Designing a minibinder for a winged helix DNA-binding protein

The target is a winged helix DNA-binding protein from Gammaproteobacteria, or possibly one domain of it. Its binding site combines helices and loops, with hydrophobic side chains set among polar ones. All structures and effects on binding described here are computed, and none has been measured.

Target sequence: MDNEGFLNSLGLVDLISEKHKQLRARMMKRVELQFGNVFSQMDIYLISLVEYEAMSVSESARYMNISRQAAHKHVKHLVSLNFVDLTISESNRREKIVSLTSSGKELSQQINQIKSELDAELKDSLGDASFDKLKLLLKGDW

Starting binder, 69 residues: MEEELSPMAKQFVGALRNIARIYKKGGVSKDEIRKVLEQMLRNFVKKNPDKVTEEDEKILKKIIDELVQ

The predicted pose of the binder on its target:
């Protein structure tokens, strides 16, 4: 199947879905090149969520759109690698809060550098005006 | 020693160095760094049985020793 032909057949909703998949694949290839096969896509997403705001395992599962059990497995993986910590919530002792360790913060900075490099490539490919407009449109309320 | 590695194993050395650097910056103990790098090596060998030789694995273990210091 010709990729350009397939994309031309899609409406906007499906185009966004396909572009999201393509960009994630590009990012994960660079993550694998830089760090080996250590991190899944969900591990990277969890790091990004927790970098933005420390949160419970339950909250992480909701943002990731997976079961709490599945989210906990990703959290345990990152704990075993010393990139996140689990601590008991002061407000709810049945809840555990996921936060980045010092190593997790450094890893997050490296991941953010990969994302910045991809943004630069998109900007070169699309042109500055188109890139800035697309970013502005994506930030808008739909 | 590193120049004797297969191409795939040479690329993997970069990954080991990057992870080791992150851990050292984060103040992770030498024992914990070794534990993670050795796990990375085990997973690398398991996923690439036709591309990673026993000589590659020996060299990578020595590189892990150096990185932990």

The site comprises target residues L33 to F39, S80 to F83, S102, S103, E106, L107 and Q110. The binder meets it mainly with helix 1, helped by helix 2. Every mutation is in the binder, and each mutant is compared with the baseline, the best design up to that point.

1. What happens with Y23->K and K47->R? The calculation rates this mutant about level with the baseline. In helix 1, lysine gives up tyrosine's packing against target L81 but keeps the hydrogen bond to its backbone, adding bonds to target S103 and the N82 backbone. In helix 2, arginine bonds to the backbone of target N37, where lysine only made contact. Polar gains may offset lost packing. The baseline stays.

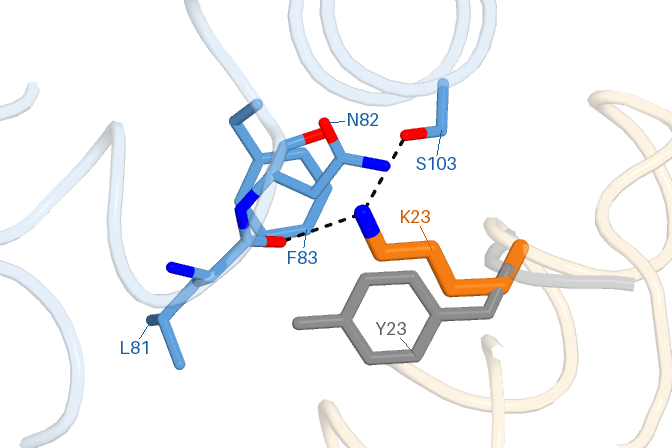
Y23->K beside target L81, N82, F83 and S103, with the old side chain gray, the new one orange and target residues blue. Dashes in these pictures mark polar contacts in a single prediction; only those that persist from model to model count as bonds in the text.

2. How do Q11->V and N18->Q fare in helix 1? The modelled interface deteriorates, and both are dropped. Position 11 loses only a faint contact with target L33. Binder N18 hydrogen bonds to the backbone of target Q34, whereas the longer glutamine bonds to its side chain, still lying against target F35. The shorter amide may suit that backbone better, though the mutations are not tested separately.

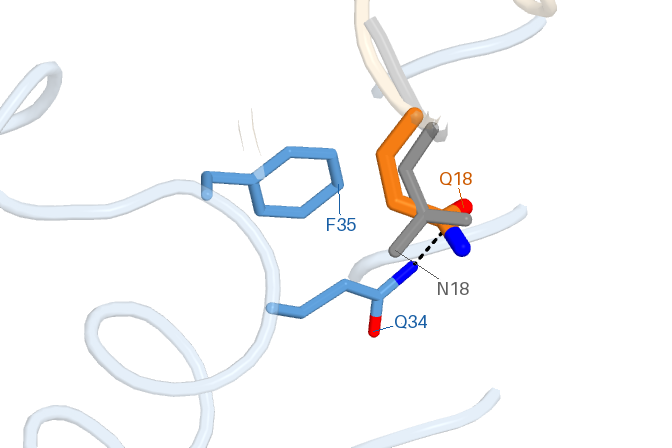
N18->Q with target Q34 and F35.

3. What follows from G26->A and K47->I? The pair is strongly disfavored by the calculation and is not kept. No reliable bound arrangement emerges, so the new contacts are unknown. Binder G26, in helix 1, skims target S102 and S103, where even a methyl group might crowd the fit. Isoleucine at 47 also offers no polar group to target N37. Either could be responsible.

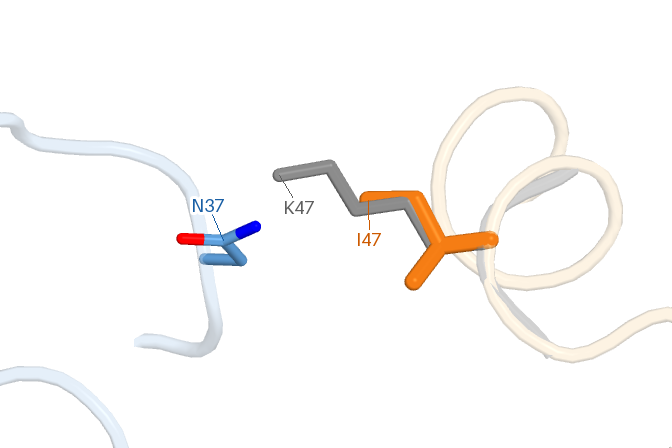
K47->I near target N37, with the mutant laid onto the earlier design's pose.

4. What does V36->I do in helix 2? It is expected to enhance affinity and becomes the baseline. Both side chains rest against target L81, and isoleucine's extra carbon plausibly fills that hydrophobic contact better. Elsewhere, binder I19 now reaches target V38, while binder M40 and K47 lose their packing with target V38 and N37, respectively.

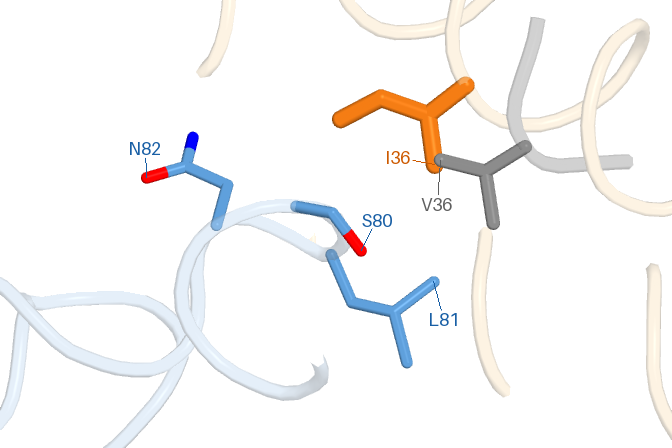
V36->I with target S80, L81 and N82.

5. How does Y23->K behave alongside G26->N? The calculation strongly disfavors this mutant, finding no dependable binding position, and the baseline stands. Lysine at 23 is tolerated in mutant 1, albeit in a different background, so suspicion falls on asparagine. As with alanine, a side chain at 26 may not fit so near target S102 and S103.

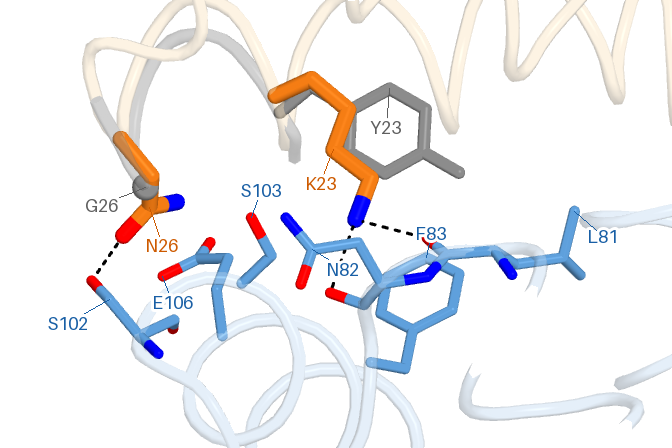
Y23->K and G26->N with target L81, N82, F83, S102, S103 and E106.

6. What comes of Y23->I with M40->T? Predicted affinity falls, so neither is retained. Isoleucine still touches target L81 and F83 but has no side-chain group to replace tyrosine's hydrogen bond to the L81 backbone. Threonine in helix 2 exchanges methionine's slight contacts with target V38 and L81 for slight ones with G36 and N37. Binder I22 also loses touch with target S103 and Q110. The missing hydrogen bond is a plausible cause, but is not isolated.

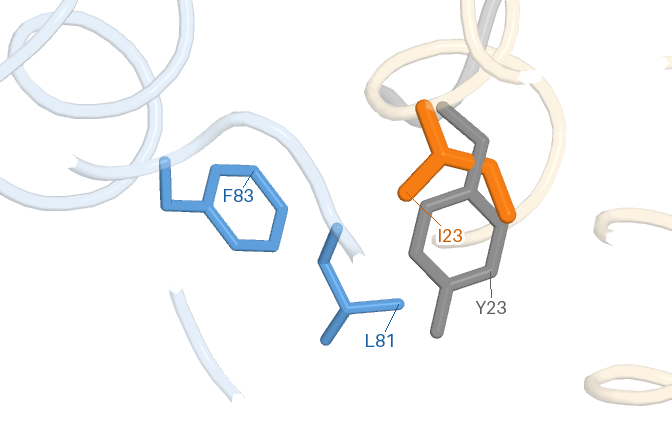
Y23->I with target L81 and F83, with the old binder laid onto the new pose.

7. What is the effect of K25->E and V28->A? The modelled interface deteriorates sharply, and the pair is discarded. Binder K25, in helix 1, forms a salt bridge with target E106. Glutamate instead puts one negative charge beside another, which probably repels. In the following loop, alanine loses valine's light contacts with target N82 and S103.

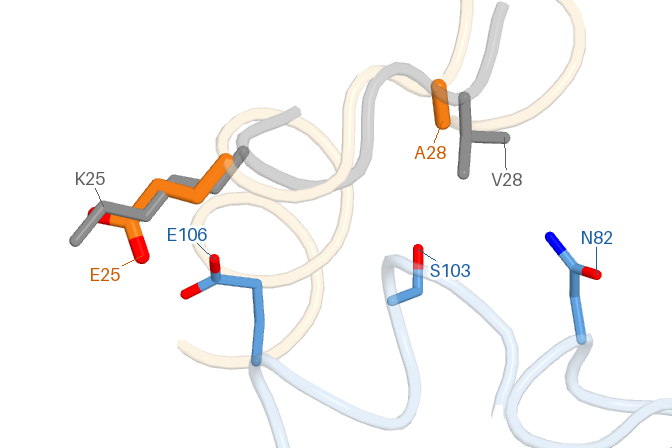
K25->E and V28->A with target N82, S103 and E106.

8. And V28->A alone? It is disfavored by the calculation, though less severely than the pair, and is not kept. Alanine only grazes target S103, binder I22 loses contact with that serine, and the salt bridge from binder K25 to target E106 disappears. Valine may help seat the end of helix 1. The comparison also points to K25->E as the source of the extra damage in mutant 7.

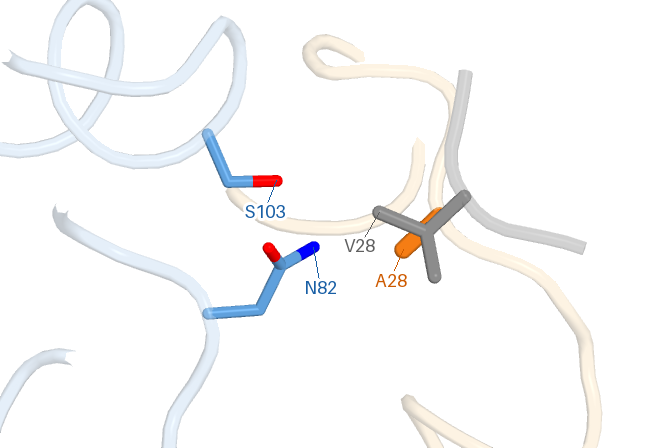
V28->A with target N82 and S103.

9. What do Q11->K, Y23->Q and V52->I do together? The modelled interface improves, and all three enter the baseline. Glutamine at 23 preserves the hydrogen bond to the backbone of target L81 and adds bonds to target N82 and S103, as suits an amide that can both donate and accept. Binder I19 and I22 gain contact with target F83. Neither K11 nor I52, in a binder loop, touches the target steadily, making Q23 the likeliest contributor without proving it.

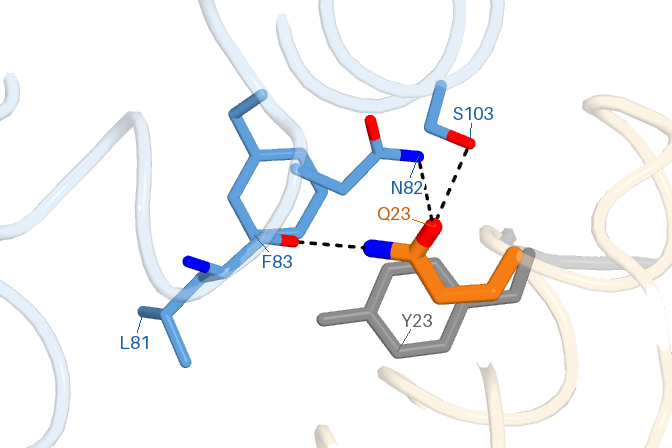
Y23->Q with target L81, N82, F83 and S103.

10. Where do A15->L, Q23->N and M40->Q lead? They are expected to reduce affinity, so the baseline holds. Asparagine retains glutamine's hydrogen-bond partners, and Q40 gains a bond to the backbone of target S80. However, leucine at 15 meets target V38 instead of F35, binder I19 loses target F35 and F39, and binder N18 shifts its bond from the target's Q34 backbone to that of F35. The bulkier leucine may displace helix 1, though its share is uncertain.

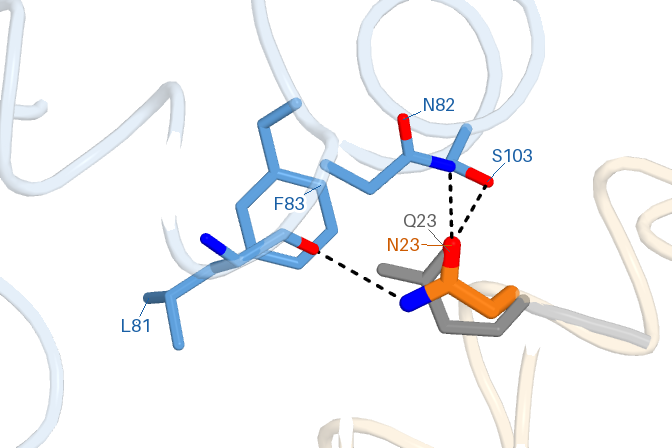
Q23->N with target L81, N82, F83 and S103.

11. What about I22->L in helix 1? Predicted affinity is essentially unchanged, and isoleucine stays. Leucine keeps contact with target F35, F83, E106 and L107, but not S103 or Q110. The salt bridge from binder K25 to target E106 also goes, so it appears dispensable here. A similarly sized aliphatic side chain seems enough to cover this hydrophobic patch.

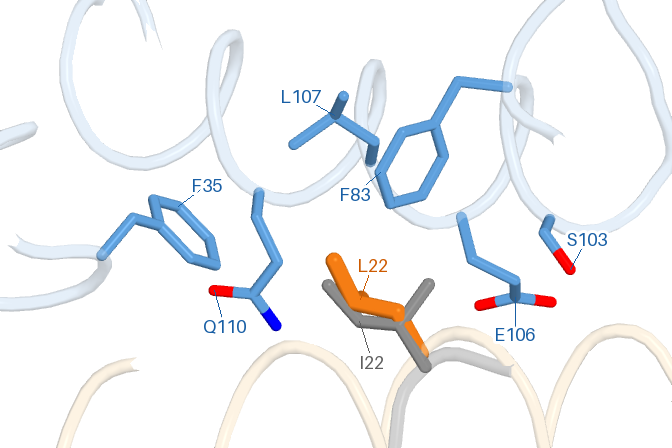
I22->L with target F35, F83, S103, E106, L107 and Q110.

12. How does the design respond to G14->V and F44->Q? The calculation favors the pair, which is carried forward. Valine in helix 1 settles against target Q34, which glycine hardly reaches. In helix 2, glutamine brushes target N37, where phenylalanine has no lasting target contact, and binder K47 gains a hydrogen bond to the N37 backbone. Added packing and a more polar neighbor for this target loop could both help.

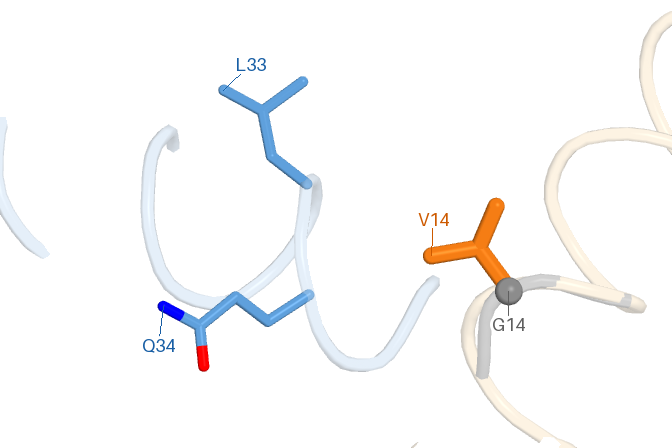
G14->V with target L33 and Q34.

13. What results from M40->L and L67->A? The modelled interface is neither better nor worse, and the baseline is unchanged. Leucine at 40 sits more firmly than methionine against target V38 and L81, but binder I19 trades target F39 and F83 for V38. These shifts may cancel. Position 67, in helix 3, has no steady target contact in either form.

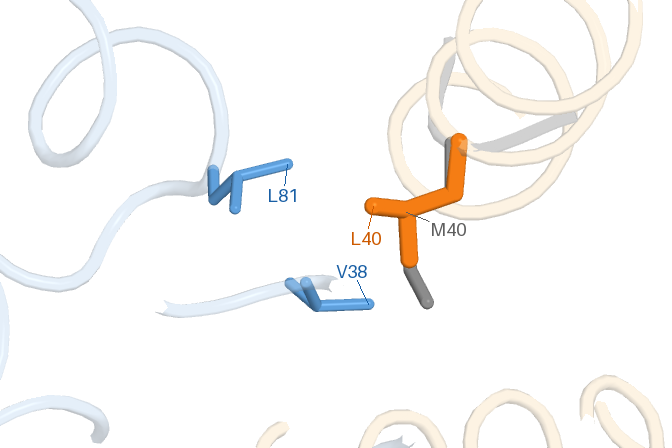
M40->L with target V38 and L81.

14. What happens with A15->D, I22->E and Q23->D? This mutant is heavily disfavored, yields no trustworthy model of the complex, and is set aside. In the baseline pose, the acids at 15 and 22 would face target F35, with the latter also near negatively charged target E106. Aspartate at 23 could not ordinarily donate a hydrogen bond to the target's L81 backbone. Burying charge is a likely cost, but no single mutation can be blamed.

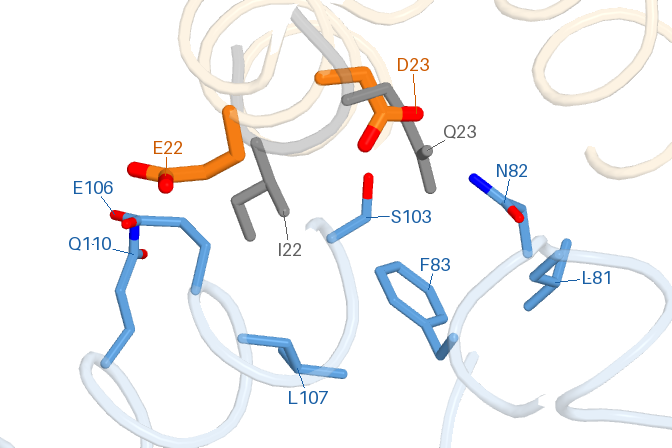
I22->E and Q23->D with target L81, N82, F83, S103, E106, L107 and Q110, with the mutant laid onto the earlier design's pose.

15. How does I22->Y fare? It is expected to reduce affinity greatly and is not adopted. The binder's placement becomes too uncertain to read contacts. Isoleucine nestles among target F35, S103, E106, L107 and Q110. Since leucine is tolerated, the large, rigid ring and its hydroxyl probably do not fit this space.

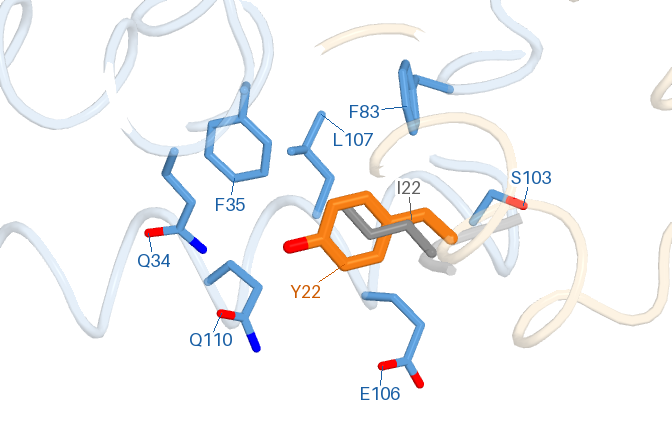
I22->Y with target Q34, F35, F83, S103, E106, L107 and Q110.

16. What do N18->R and I36->Y bring? The modelled interface deteriorates badly, and both are dropped. Arginine lies along target Q34 and F35 and bonds to target Q110, but forfeits the bond to the Q34 backbone. Tyrosine spreads from target L81 onto S80 and N82, while binder Q23 loses its bonds to target N82 and S103. The larger side chains seem to make new contacts at the expense of better ones.

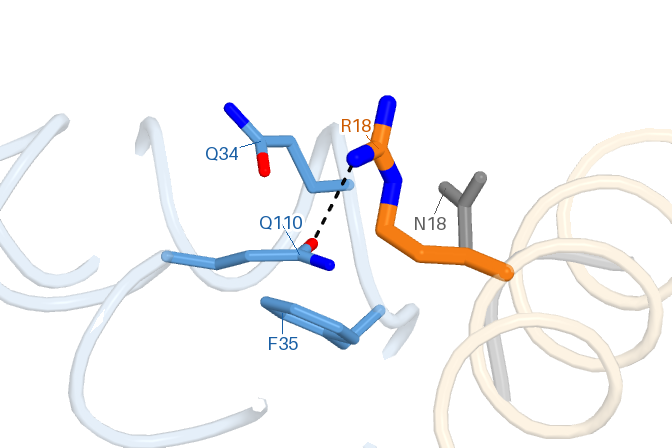
N18->R with target Q34, F35 and Q110.

17. What is the outcome of R21->K and V68->T? The calculation shows no clear preference, so the baseline remains. Lysine in helix 1 keeps the positive charge and loses only a marginal contact with target Q110. Position 68, in helix 3, makes no stable target contact before or after. Both seem peripheral to binding.

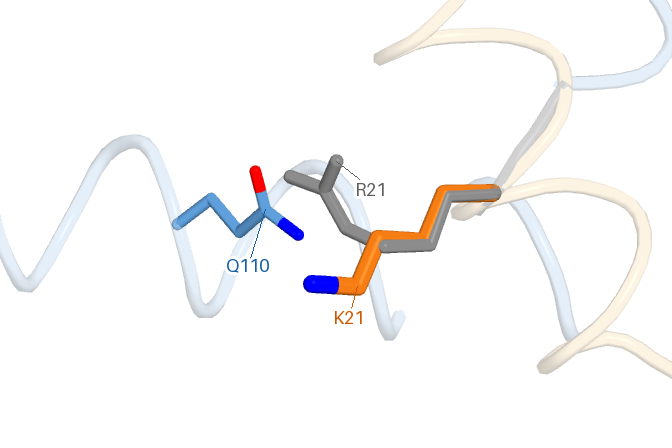
R21->K with target Q110.

The best design overall is mutant 12, carrying Q11->K, G14->V, Y23->Q, V36->I, F44->Q and V52->I. The calculation strongly favors it over the start and predicts its interface with confidence.

Final binder: MEEELSPMAKKFVVALRNIARIQKKGGVSKDEIRKILEQMLRNQVKKNPDKITEEDEKILKKIIDELVQ

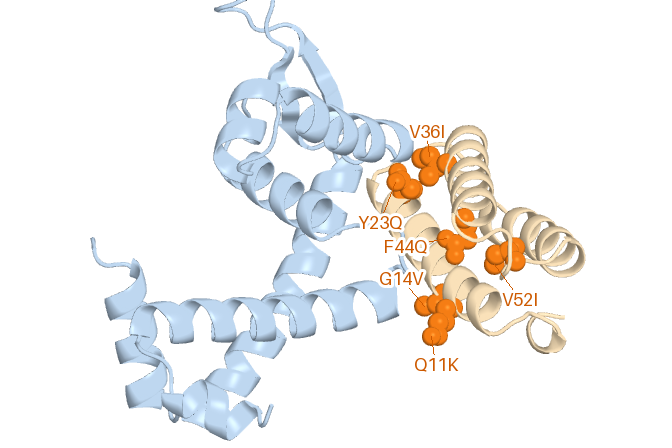
The final complex, with the target pale blue, the binder pale orange and side chains that differ from the start as orange spheres.

For this target, the predictions favor a compact hydrophobic face on helix 1: binder A15, I19 and I22 against target F35, with I19 extending to target F39 and F83. Position 22 takes isoleucine or leucine, and isoleucine at 36 suits target L81. Around this core, the favored design has N18 bonding to the target's Q34 backbone, Q23 to the target's L81 backbone, N82 and S103, and K47 to the target's N37 backbone. It also places K25 opposite target E106 and keeps valine at 28, while V14 and Q44 are favored as a pair.

The predictions argue most directly against tyrosine at 22, an acid at 25 and alanine at 28. From combined mutations, they also caution against replacing G26, enlarging positions 15 or 18, putting an aromatic ring at 36, removing the hydrogen-bond donor at 23, and bringing acids into the hydrophobic core.